Researcher: A lysine on one of the target's helices stands out, because both chains of the starting antibody Fv converge on it. The target is a DUF4440 domain-containing protein from Gammaproteobacteria.

Target sequence: MHTSLKKKLVELELYLLKADVRVSVQDLDQLIHDDFLEFGGSGISFGKKEVLKQLPREKCPEFSATAFELRHLSCDVAQLVYRATMKKPGEFITRYSLRSSLWRKSQGRWQMIFHQGTPCEPF

Starting design: VH: EVQLVQSGAEVKKPGESLKISCKGSGYNFTNHWIGWVRQMPGKGLEWMGDILPLNDLKTYSEKFKVQVTISADKSISTAYLQWSSLKASDTAMYYCARFFNSNSVKKGERTDYWGQGTLVTVSS VL: DIVMTQTPLSLSVTPGQPASISCRSSQSLLFDDGNTYLHWYLQKPGQSPQLLIYKVSNRASGVPDRFSGSGSGTDFTLKISRVEAEDVGVYYCSQDLLAKITFGQGTKVEIK

Structure prediction before any mutation:
């Protein structure tokens, strides 16, 4: 059961990292909960409206994500934690972070309601 | 071709309600943010807020968030700006606009699209 | 909110001469994606505003190459290498760094 849910949520998490998904307001609307909150690496916080405005207008970074772990918090809430690298367009520096996402099931589908990346040493 | 066509000029008295419109054509109205900009006589531009018709997600300037309501009817590709009680200080030109998404690199799409403006005059 | 401050507020230019307009933001307009979200608009007399320059230095479709933008962080400049009669109007800088947009006060450009 946890293994099946882990596979599903990892697929959704990786889907949000794809360039063709990040430019689609329709795909973003379906995957992001209306109450979404993100704490960005720079210390700013923002919600669904900022995501739907920002992602379609920015060039997609190169991402990698590994070491996924699922924490099943309730029947309708799960936390996905993982290690990520990001290389922004036009930069040579690779940024390393620990990531945490909360996913909530409502109305028959899972949507992300929280995301936070914490900068960390290379791994 | 992308077009934004606004409703005609309005002359109103203080305390009256008003709803002005902006009809979009030539693009997928549902999937693009559309915003409202105020210009008081002889003054500069002030962004009031916007809406994504897909899901009615709205952003308001703090100055305007309690003064107006932004809405959209995606079935007729129309956005609205609405006052429940007009004040003389609401006298202005009001523009709707679809602001450029710079992630697109298509030559013909590297611009904003603005409506022609709706002049609202509120006087006793 | 991010405050945008333009100088000068009014400018009279002899035809064919250069013009320069400055814009300062109350905070950096550089975002984590490497872009700086500073734009320039022109509103010609009796017309709706039109996008002139986006992301500091990129000309919008149909904008002549006599218009150029530069700057970084909080300080930005619009230059017109040779002002023509059709360039009269009010120039605005704007930012859309996050969900909200703000404009500068405007710079009125006239031919003398």

Numbering runs sequentially along each chain, with no antibody scheme. How does the Fv sit?

Modeller: All structures here are modelled, and every effect on binding is an estimate that no experiment has checked. That lysine, target Lys53, forms a salt bridge with heavy Asp50, lies against heavy Trp33 and hydrogen-bonds to the backbone of light Ala99. Nearby, target Arg57 pairs with light Asp96, while CDR-H2 covers target Val25, Gln26 and Asp29.

Researcher: What happens with arginine in place of light Tyr37, together with leucine in place of light Ala99?

Modeller: This variant is a better predicted binder and becomes the current lead. In CDR-L3, leucine keeps alanine's contacts with target Glu50 and Lys53 and also reaches Lys49, plausibly covering the carbon stems of these charged side chains. In CDR-L1, arginine loses tyrosine's hydrogen bond to target Gln54 and stays against Arg57 despite their shared charge. The swaps arrive together, so neither earns the credit alone.

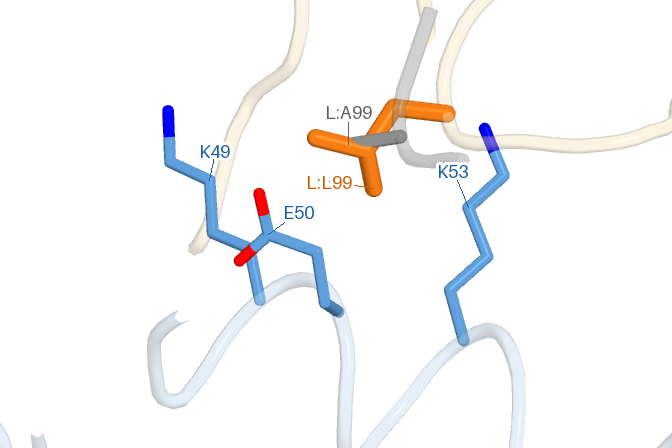
Leucine (orange) in place of light Ala99 (gray), with target Lys49, Glu50 and Lys53 in blue. Here and below, any dashes link polar atoms that lie close in one sampled model; only those that persist from model to model count as bonds in the text.

Researcher: And proline in place of heavy Asn101, with isoleucine in place of light Leu99?

Modeller: Predicted affinity is about the same, so the current lead stays. Proline gives up only glancing CDR-H3 contact with target Pro56 and Arg57. Isoleucine loses target Lys49 but holds Glu50 and Lys53, while light Asp32 gains a salt bridge to target Lys88. Another bulky aliphatic residue seems acceptable, at least in this pairing.

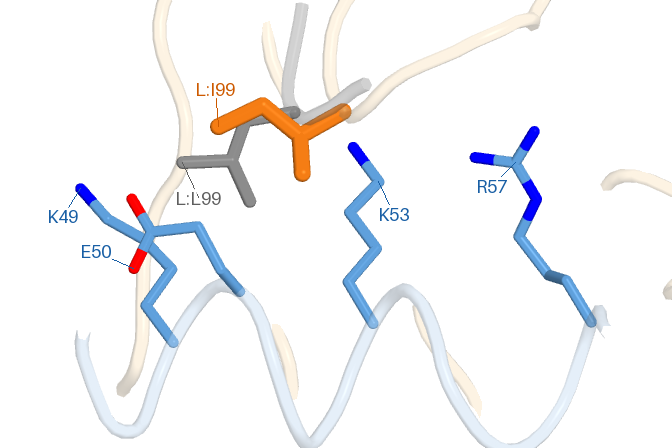
Isoleucine in place of light Leu99, with target Lys49, Glu50, Lys53 and Arg57.

Researcher: What about asparagine in place of heavy Arg110 and alanine in place of light Leu99?

Modeller: That is a far poorer predicted binder. Neither residue at heavy position 110, in CDR-H3, steadily meets the target. Alanine keeps the backbone bond to target Lys53 but loses leucine's packing against Lys49 and Lys53. That loss is a plausible cause, though the heavy swap could act indirectly.

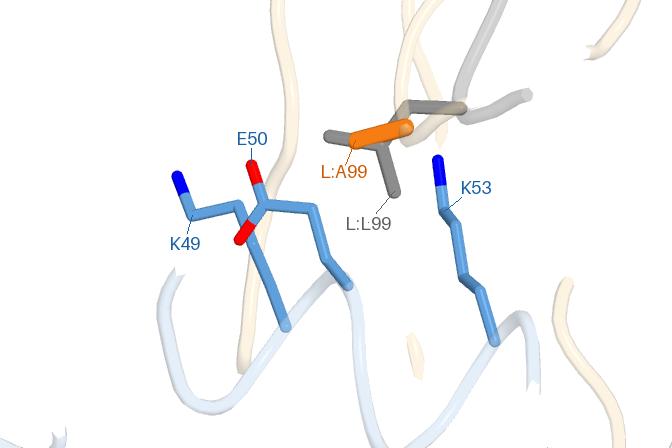
Alanine in place of light Leu99, with target Lys49, Glu50 and Lys53.

Researcher: Suppose alanine in place of light Leu99 comes with proline in place of light Leu97.

Modeller: Predicted affinity is much lower than the current lead's. Alanine falls short of target Lys49 and Glu50, and proline only grazes Gln54 where leucine grazed Arg57. Light Asp96 also loses its backbone bond to target Arg57, so proline may reshape CDR-L3. The shared alanine is suspect, but neither variant isolates it.

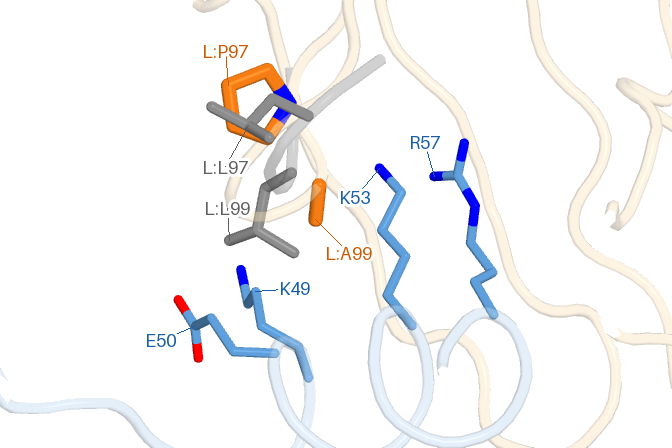
Alanine in place of light Leu99 and proline in place of light Leu97, with target Lys49, Glu50, Lys53 and Arg57.

Researcher: How does tyrosine in place of heavy Leu54 fare?

Modeller: Predicted affinity is higher, and the swap joins the current lead. This CDR-H2 leucine rests against target Val25 and Asp29. Tyrosine keeps both, adds Gln26 and hydrogen-bonds to Asp29, although heavy Asn55 loses its own hold on that aspartate. A ring with a hydroxyl seems to suit a patch that is partly nonpolar and partly acidic.

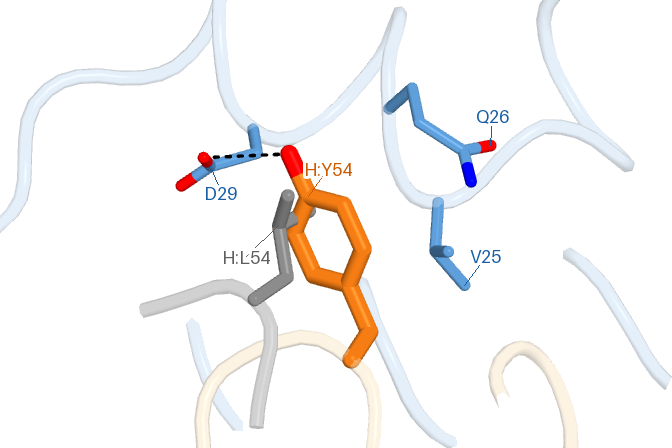
Tyrosine in place of heavy Leu54, with target Val25, Gln26 and Asp29.

Researcher: And tyrosine in place of light Phe31?

Modeller: It makes a much poorer predicted binder. In the current lead, this CDR-L1 phenylalanine nestles against target Ile44, Phe46 and Gln54. Tyrosine leaves Ile44 and Phe46 and hydrogen-bonds to Glu58. The hydroxyl probably draws the ring toward a polar partner, and the new bond does not repay the lost hydrophobic contact.

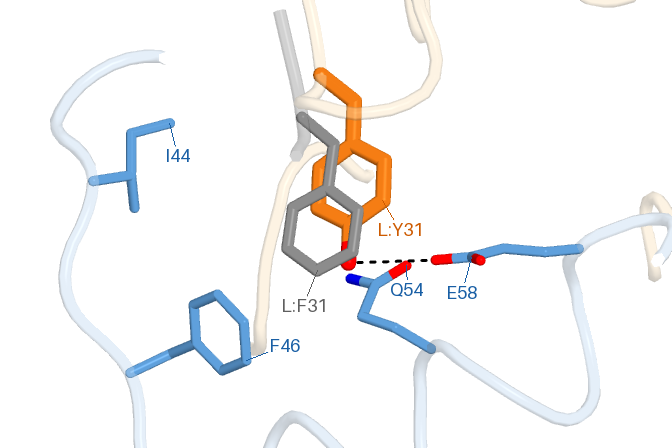
Tyrosine in place of light Phe31, with target Ile44, Phe46, Gln54 and Glu58.

Researcher: Next door, what does serine in place of light Asp32 do?

Modeller: It leaves predicted affinity essentially unchanged and is not kept. Aspartate hydrogen-bonds to the backbone of target Gly41 but sits near the negative Glu38. Serine sheds both the repulsion and the bond while still touching Gly40, so the effects may cancel.

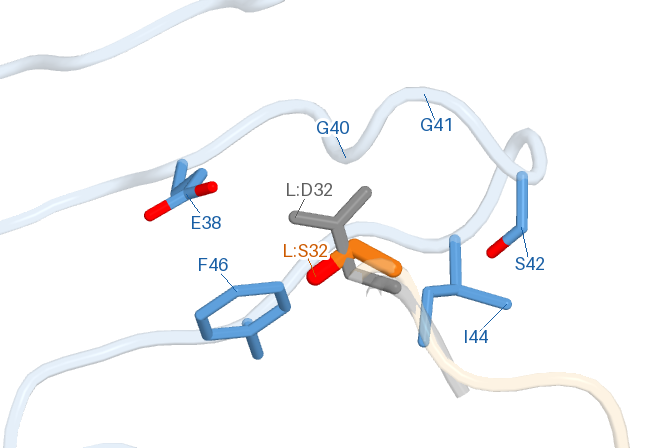
Serine in place of light Asp32, with target Glu38, Gly40, Gly41 and neighbours.

Researcher: What about tyrosine in place of heavy Phe99?

Modeller: The variant is a comparable predicted binder, so phenylalanine stays. It has no lasting target contact from its place in CDR-H3, whereas tyrosine reaches target Lys53 and Arg57. Other CDR-H3 contacts appear too, and light Leu98 loses a backbone bond to target Gln54. The contacts don't explain why these additions bring nothing.

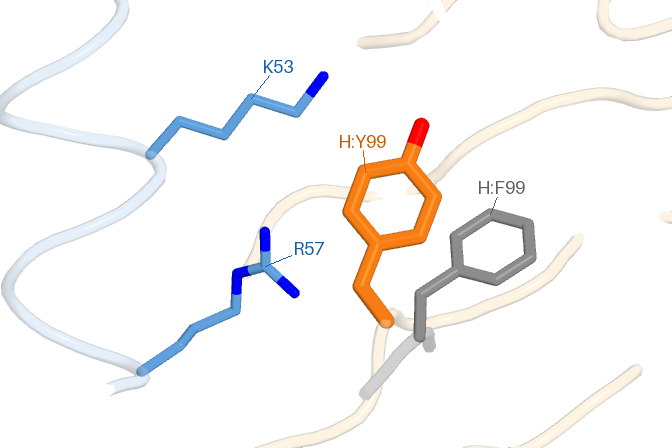
Tyrosine in place of heavy Phe99, with target Lys53 and Arg57.

Researcher: And glutamine in place of heavy Val105, in the same loop?

Modeller: Predicted affinity holds level, and the current lead stands. Valine only brushes target Lys59, and glutamine finds no steady partner. The position appears too peripheral for this change in polarity to count.

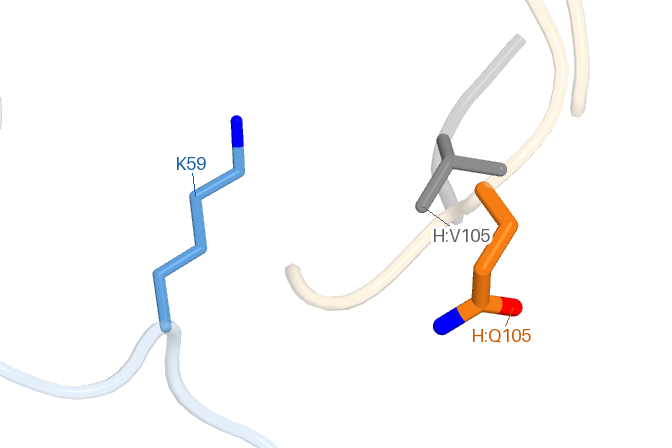
Glutamine in place of heavy Val105, with target Lys59.

Researcher: How about leucine in place of heavy Phe100?

Modeller: Again predicted affinity hardly moves, and the swap is dropped. Phenylalanine skims target Arg57 and Glu58, and leucine skims only Arg57. The aromatic ring seems to contribute little here.

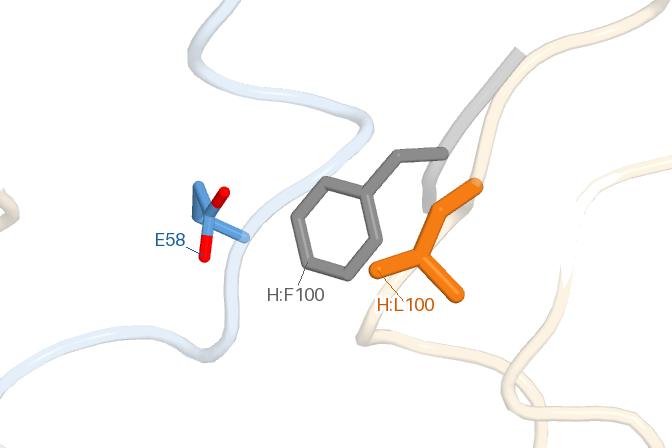
Leucine in place of heavy Phe100, with target Glu58.

Researcher: What comes of tyrosine in place of heavy Thr59?

Modeller: A far poorer predicted binder. This CDR-H2 threonine scarcely meets target Lys49, while tyrosine bonds to that residue's backbone and leans on Lys49 and Lys53. However, heavy Trp33 and heavy Leu52 lose contacts with target Leu52, and heavy Asn31 loses its packing against target Val25. The larger ring may gain its contacts by displacing its neighbours.

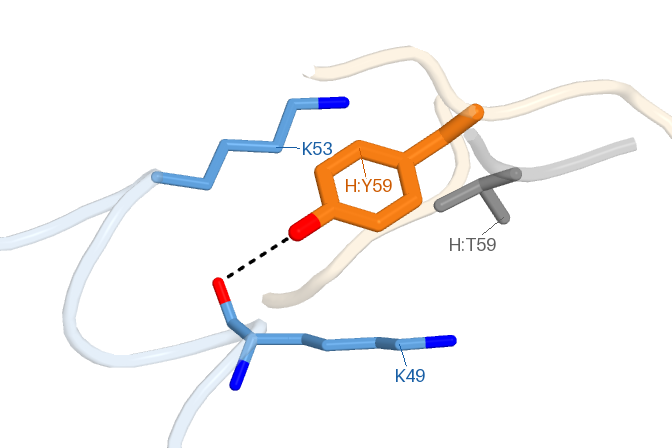
Tyrosine in place of heavy Thr59, with target Lys49 and Lys53.

Researcher: And glycine in place of light Leu99, on its own?

Modeller: Predicted affinity is sharply lower. The backbone bond to target Lys53 survives, but packing against Lys49 and Glu50 disappears, and light Leu98 loses contacts with target Glu50 and Gln54. This isolates the position and agrees with the alanine variants: side-chain bulk appears to matter, though glycine may also loosen the loop.

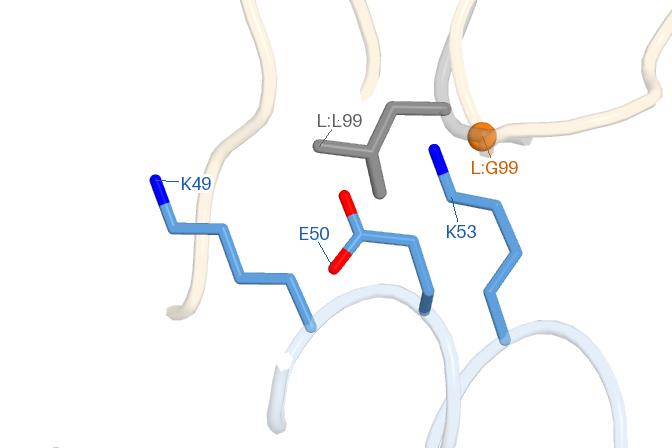
Glycine in place of light Leu99, with target Lys49, Glu50 and Lys53.

Researcher: What does threonine in place of light Arg37 give?

Modeller: It gives a much poorer predicted binder. In the current lead, arginine hydrogen-bonds to target Gln54 and forms a salt bridge with Glu58. The short threonine makes no steady target contact. Arginine's reach and charge apparently outweigh the cost of lying near target Arg57.

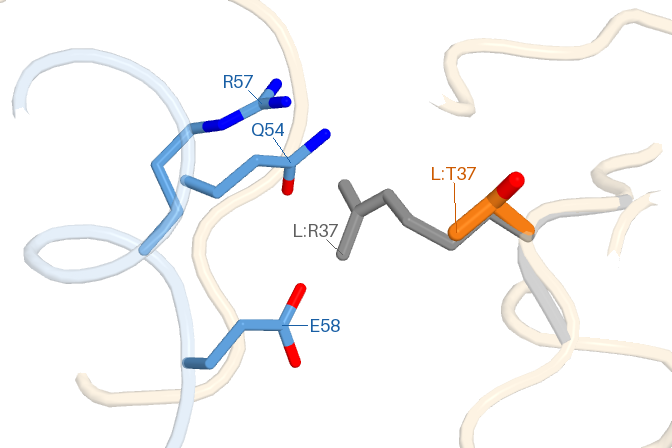
Threonine in place of light Arg37, with target Gln54, Arg57 and Glu58.

Researcher: How about tyrosine in place of light Asp33?

Modeller: This is a better predicted binder, and it becomes the current lead. Aspartate puts a negative charge beside target Glu58. Tyrosine instead lies against target Glu91 and Arg95, hydrogen-bonds to Arg95, and bonds through its backbone to Lys88. Light Asp32 also moves clear of target Glu38. Relief of repulsion and the new CDR-L1 contacts may both help.

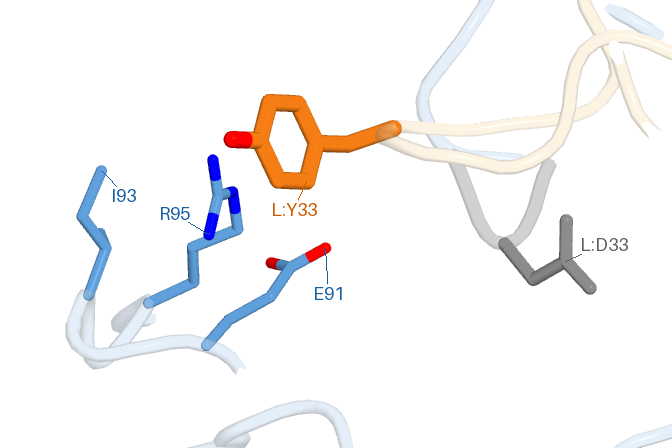
Tyrosine in place of light Asp33, with the old binder laid onto the new pose beside target Glu91, Ile93 and Arg95.

Researcher: And tyrosine in place of light Lys55?

Modeller: Predicted affinity is lower, so lysine stays. From CDR-L2 it forms a salt bridge with target Glu58, whereas tyrosine makes only faint contact with Arg57 and Glu58. As with light Arg37, removing a positive partner of that glutamate seems costly.

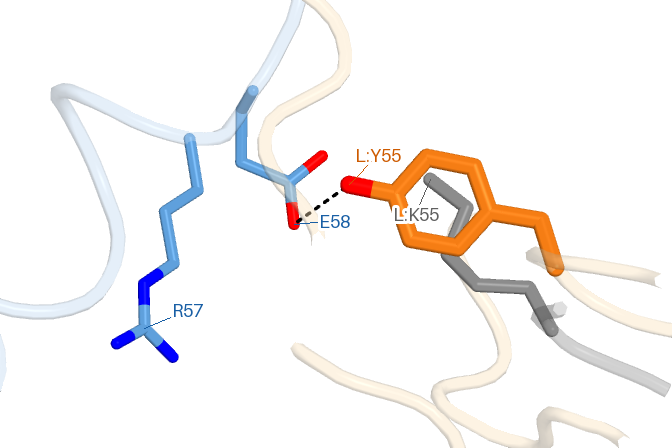
Tyrosine in place of light Lys55, with target Arg57 and Glu58.

Researcher: What about glutamate in place of heavy Lys58?

Modeller: There is no real change in predicted affinity, and the current lead remains. Either residue hydrogen-bonds to target Lys49 through the CDR-H2 backbone, which probably explains why reversing the side-chain charge matters so little.

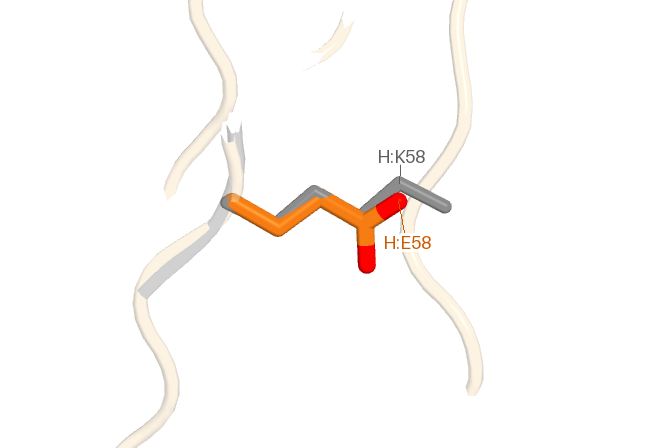
Glutamate in place of heavy Lys58, with no target residue near enough to draw.

Researcher: And phenylalanine in place of heavy Trp33?

Modeller: It is about as good a predicted binder, and tryptophan is retained. In CDR-H1, tryptophan covers target Lys49, Leu52 and Lys53 and hydrogen-bonds to the backbone of that leucine. Phenylalanine has no ring nitrogen to donate a bond and keeps only Lys53. Heavy Ser102 gains a backbone bond to target Lys59, but the contacts don't fully explain the tolerance.

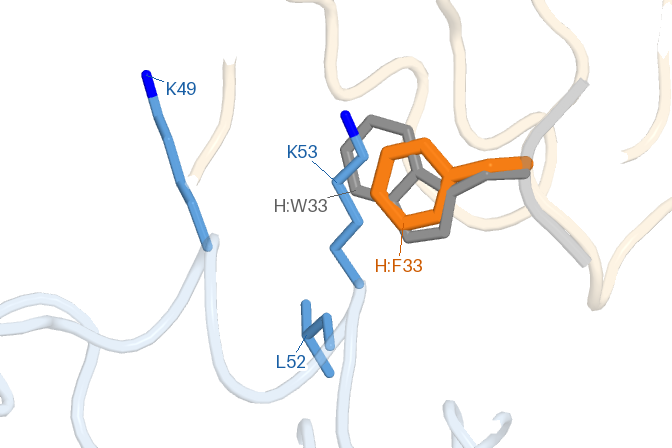
Phenylalanine in place of heavy Trp33, with target Lys49, Leu52 and Lys53.

Researcher: Which design comes out best overall?

Modeller: The one carrying heavy Tyr54 with light Tyr33, Arg37 and Leu99. It is a far better predicted binder than the start, and its interface is modelled with confidence.

Final design: VH: EVQLVQSGAEVKKPGESLKISCKGSGYNFTNHWIGWVRQMPGKGLEWMGDILPYNDLKTYSEKFKVQVTISADKSISTAYLQWSSLKASDTAMYYCARFFNSNSVKKGERTDYWGQGTLVTVSS VL: DIVMTQTPLSLSVTPGQPASISCRSSQSLLFDYGNTRLHWYLQKPGQSPQLLIYKVSNRASGVPDRFSGSGSGTDFTLKISRVEAEDVGVYYCSQDLLLKITFGQGTKVEIK

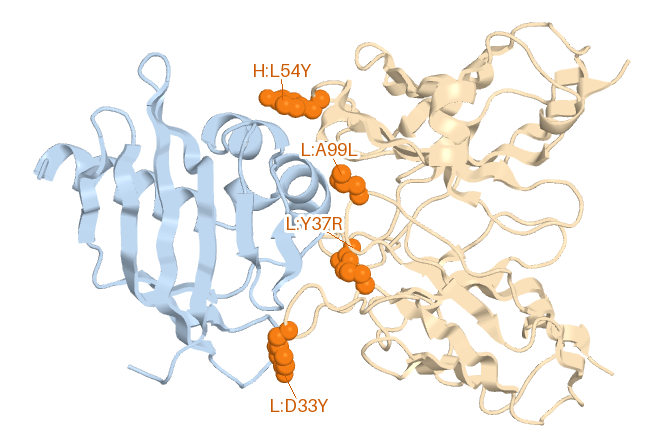
The whole final complex, with the target pale blue, the binder pale orange and the side chains that differ from the start as orange spheres.

Researcher: So what does this target want from a binder?

Modeller: The predictions favor a bulky aliphatic residue at light position 99, against the helix bearing target Lys49, Glu50 and Lys53, and a nonpolar ring at light 31, against target Ile44 and Phe46. They favor long, positive side chains at light 37 and 55 around target Glu58. Tyrosine suits heavy 54 and light 33, where it can both pack and hydrogen-bond, to target Asp29 and Arg95 respectively. Heavy Asp50 and light Asp96 pair with target Lys53 and Arg57 in both the starting and final models, though no variant tests them.

The CDR-H3 swaps made singly have little predicted effect, as do those at heavy 33, heavy 58 and light 32. The predictions argue against shrinking light 99, adding a hydroxyl at light 31, removing the positive partners of target Glu58 or leaving an acid beside it, and putting a large ring at heavy 59, where new contacts appear to come at the expense of existing ones.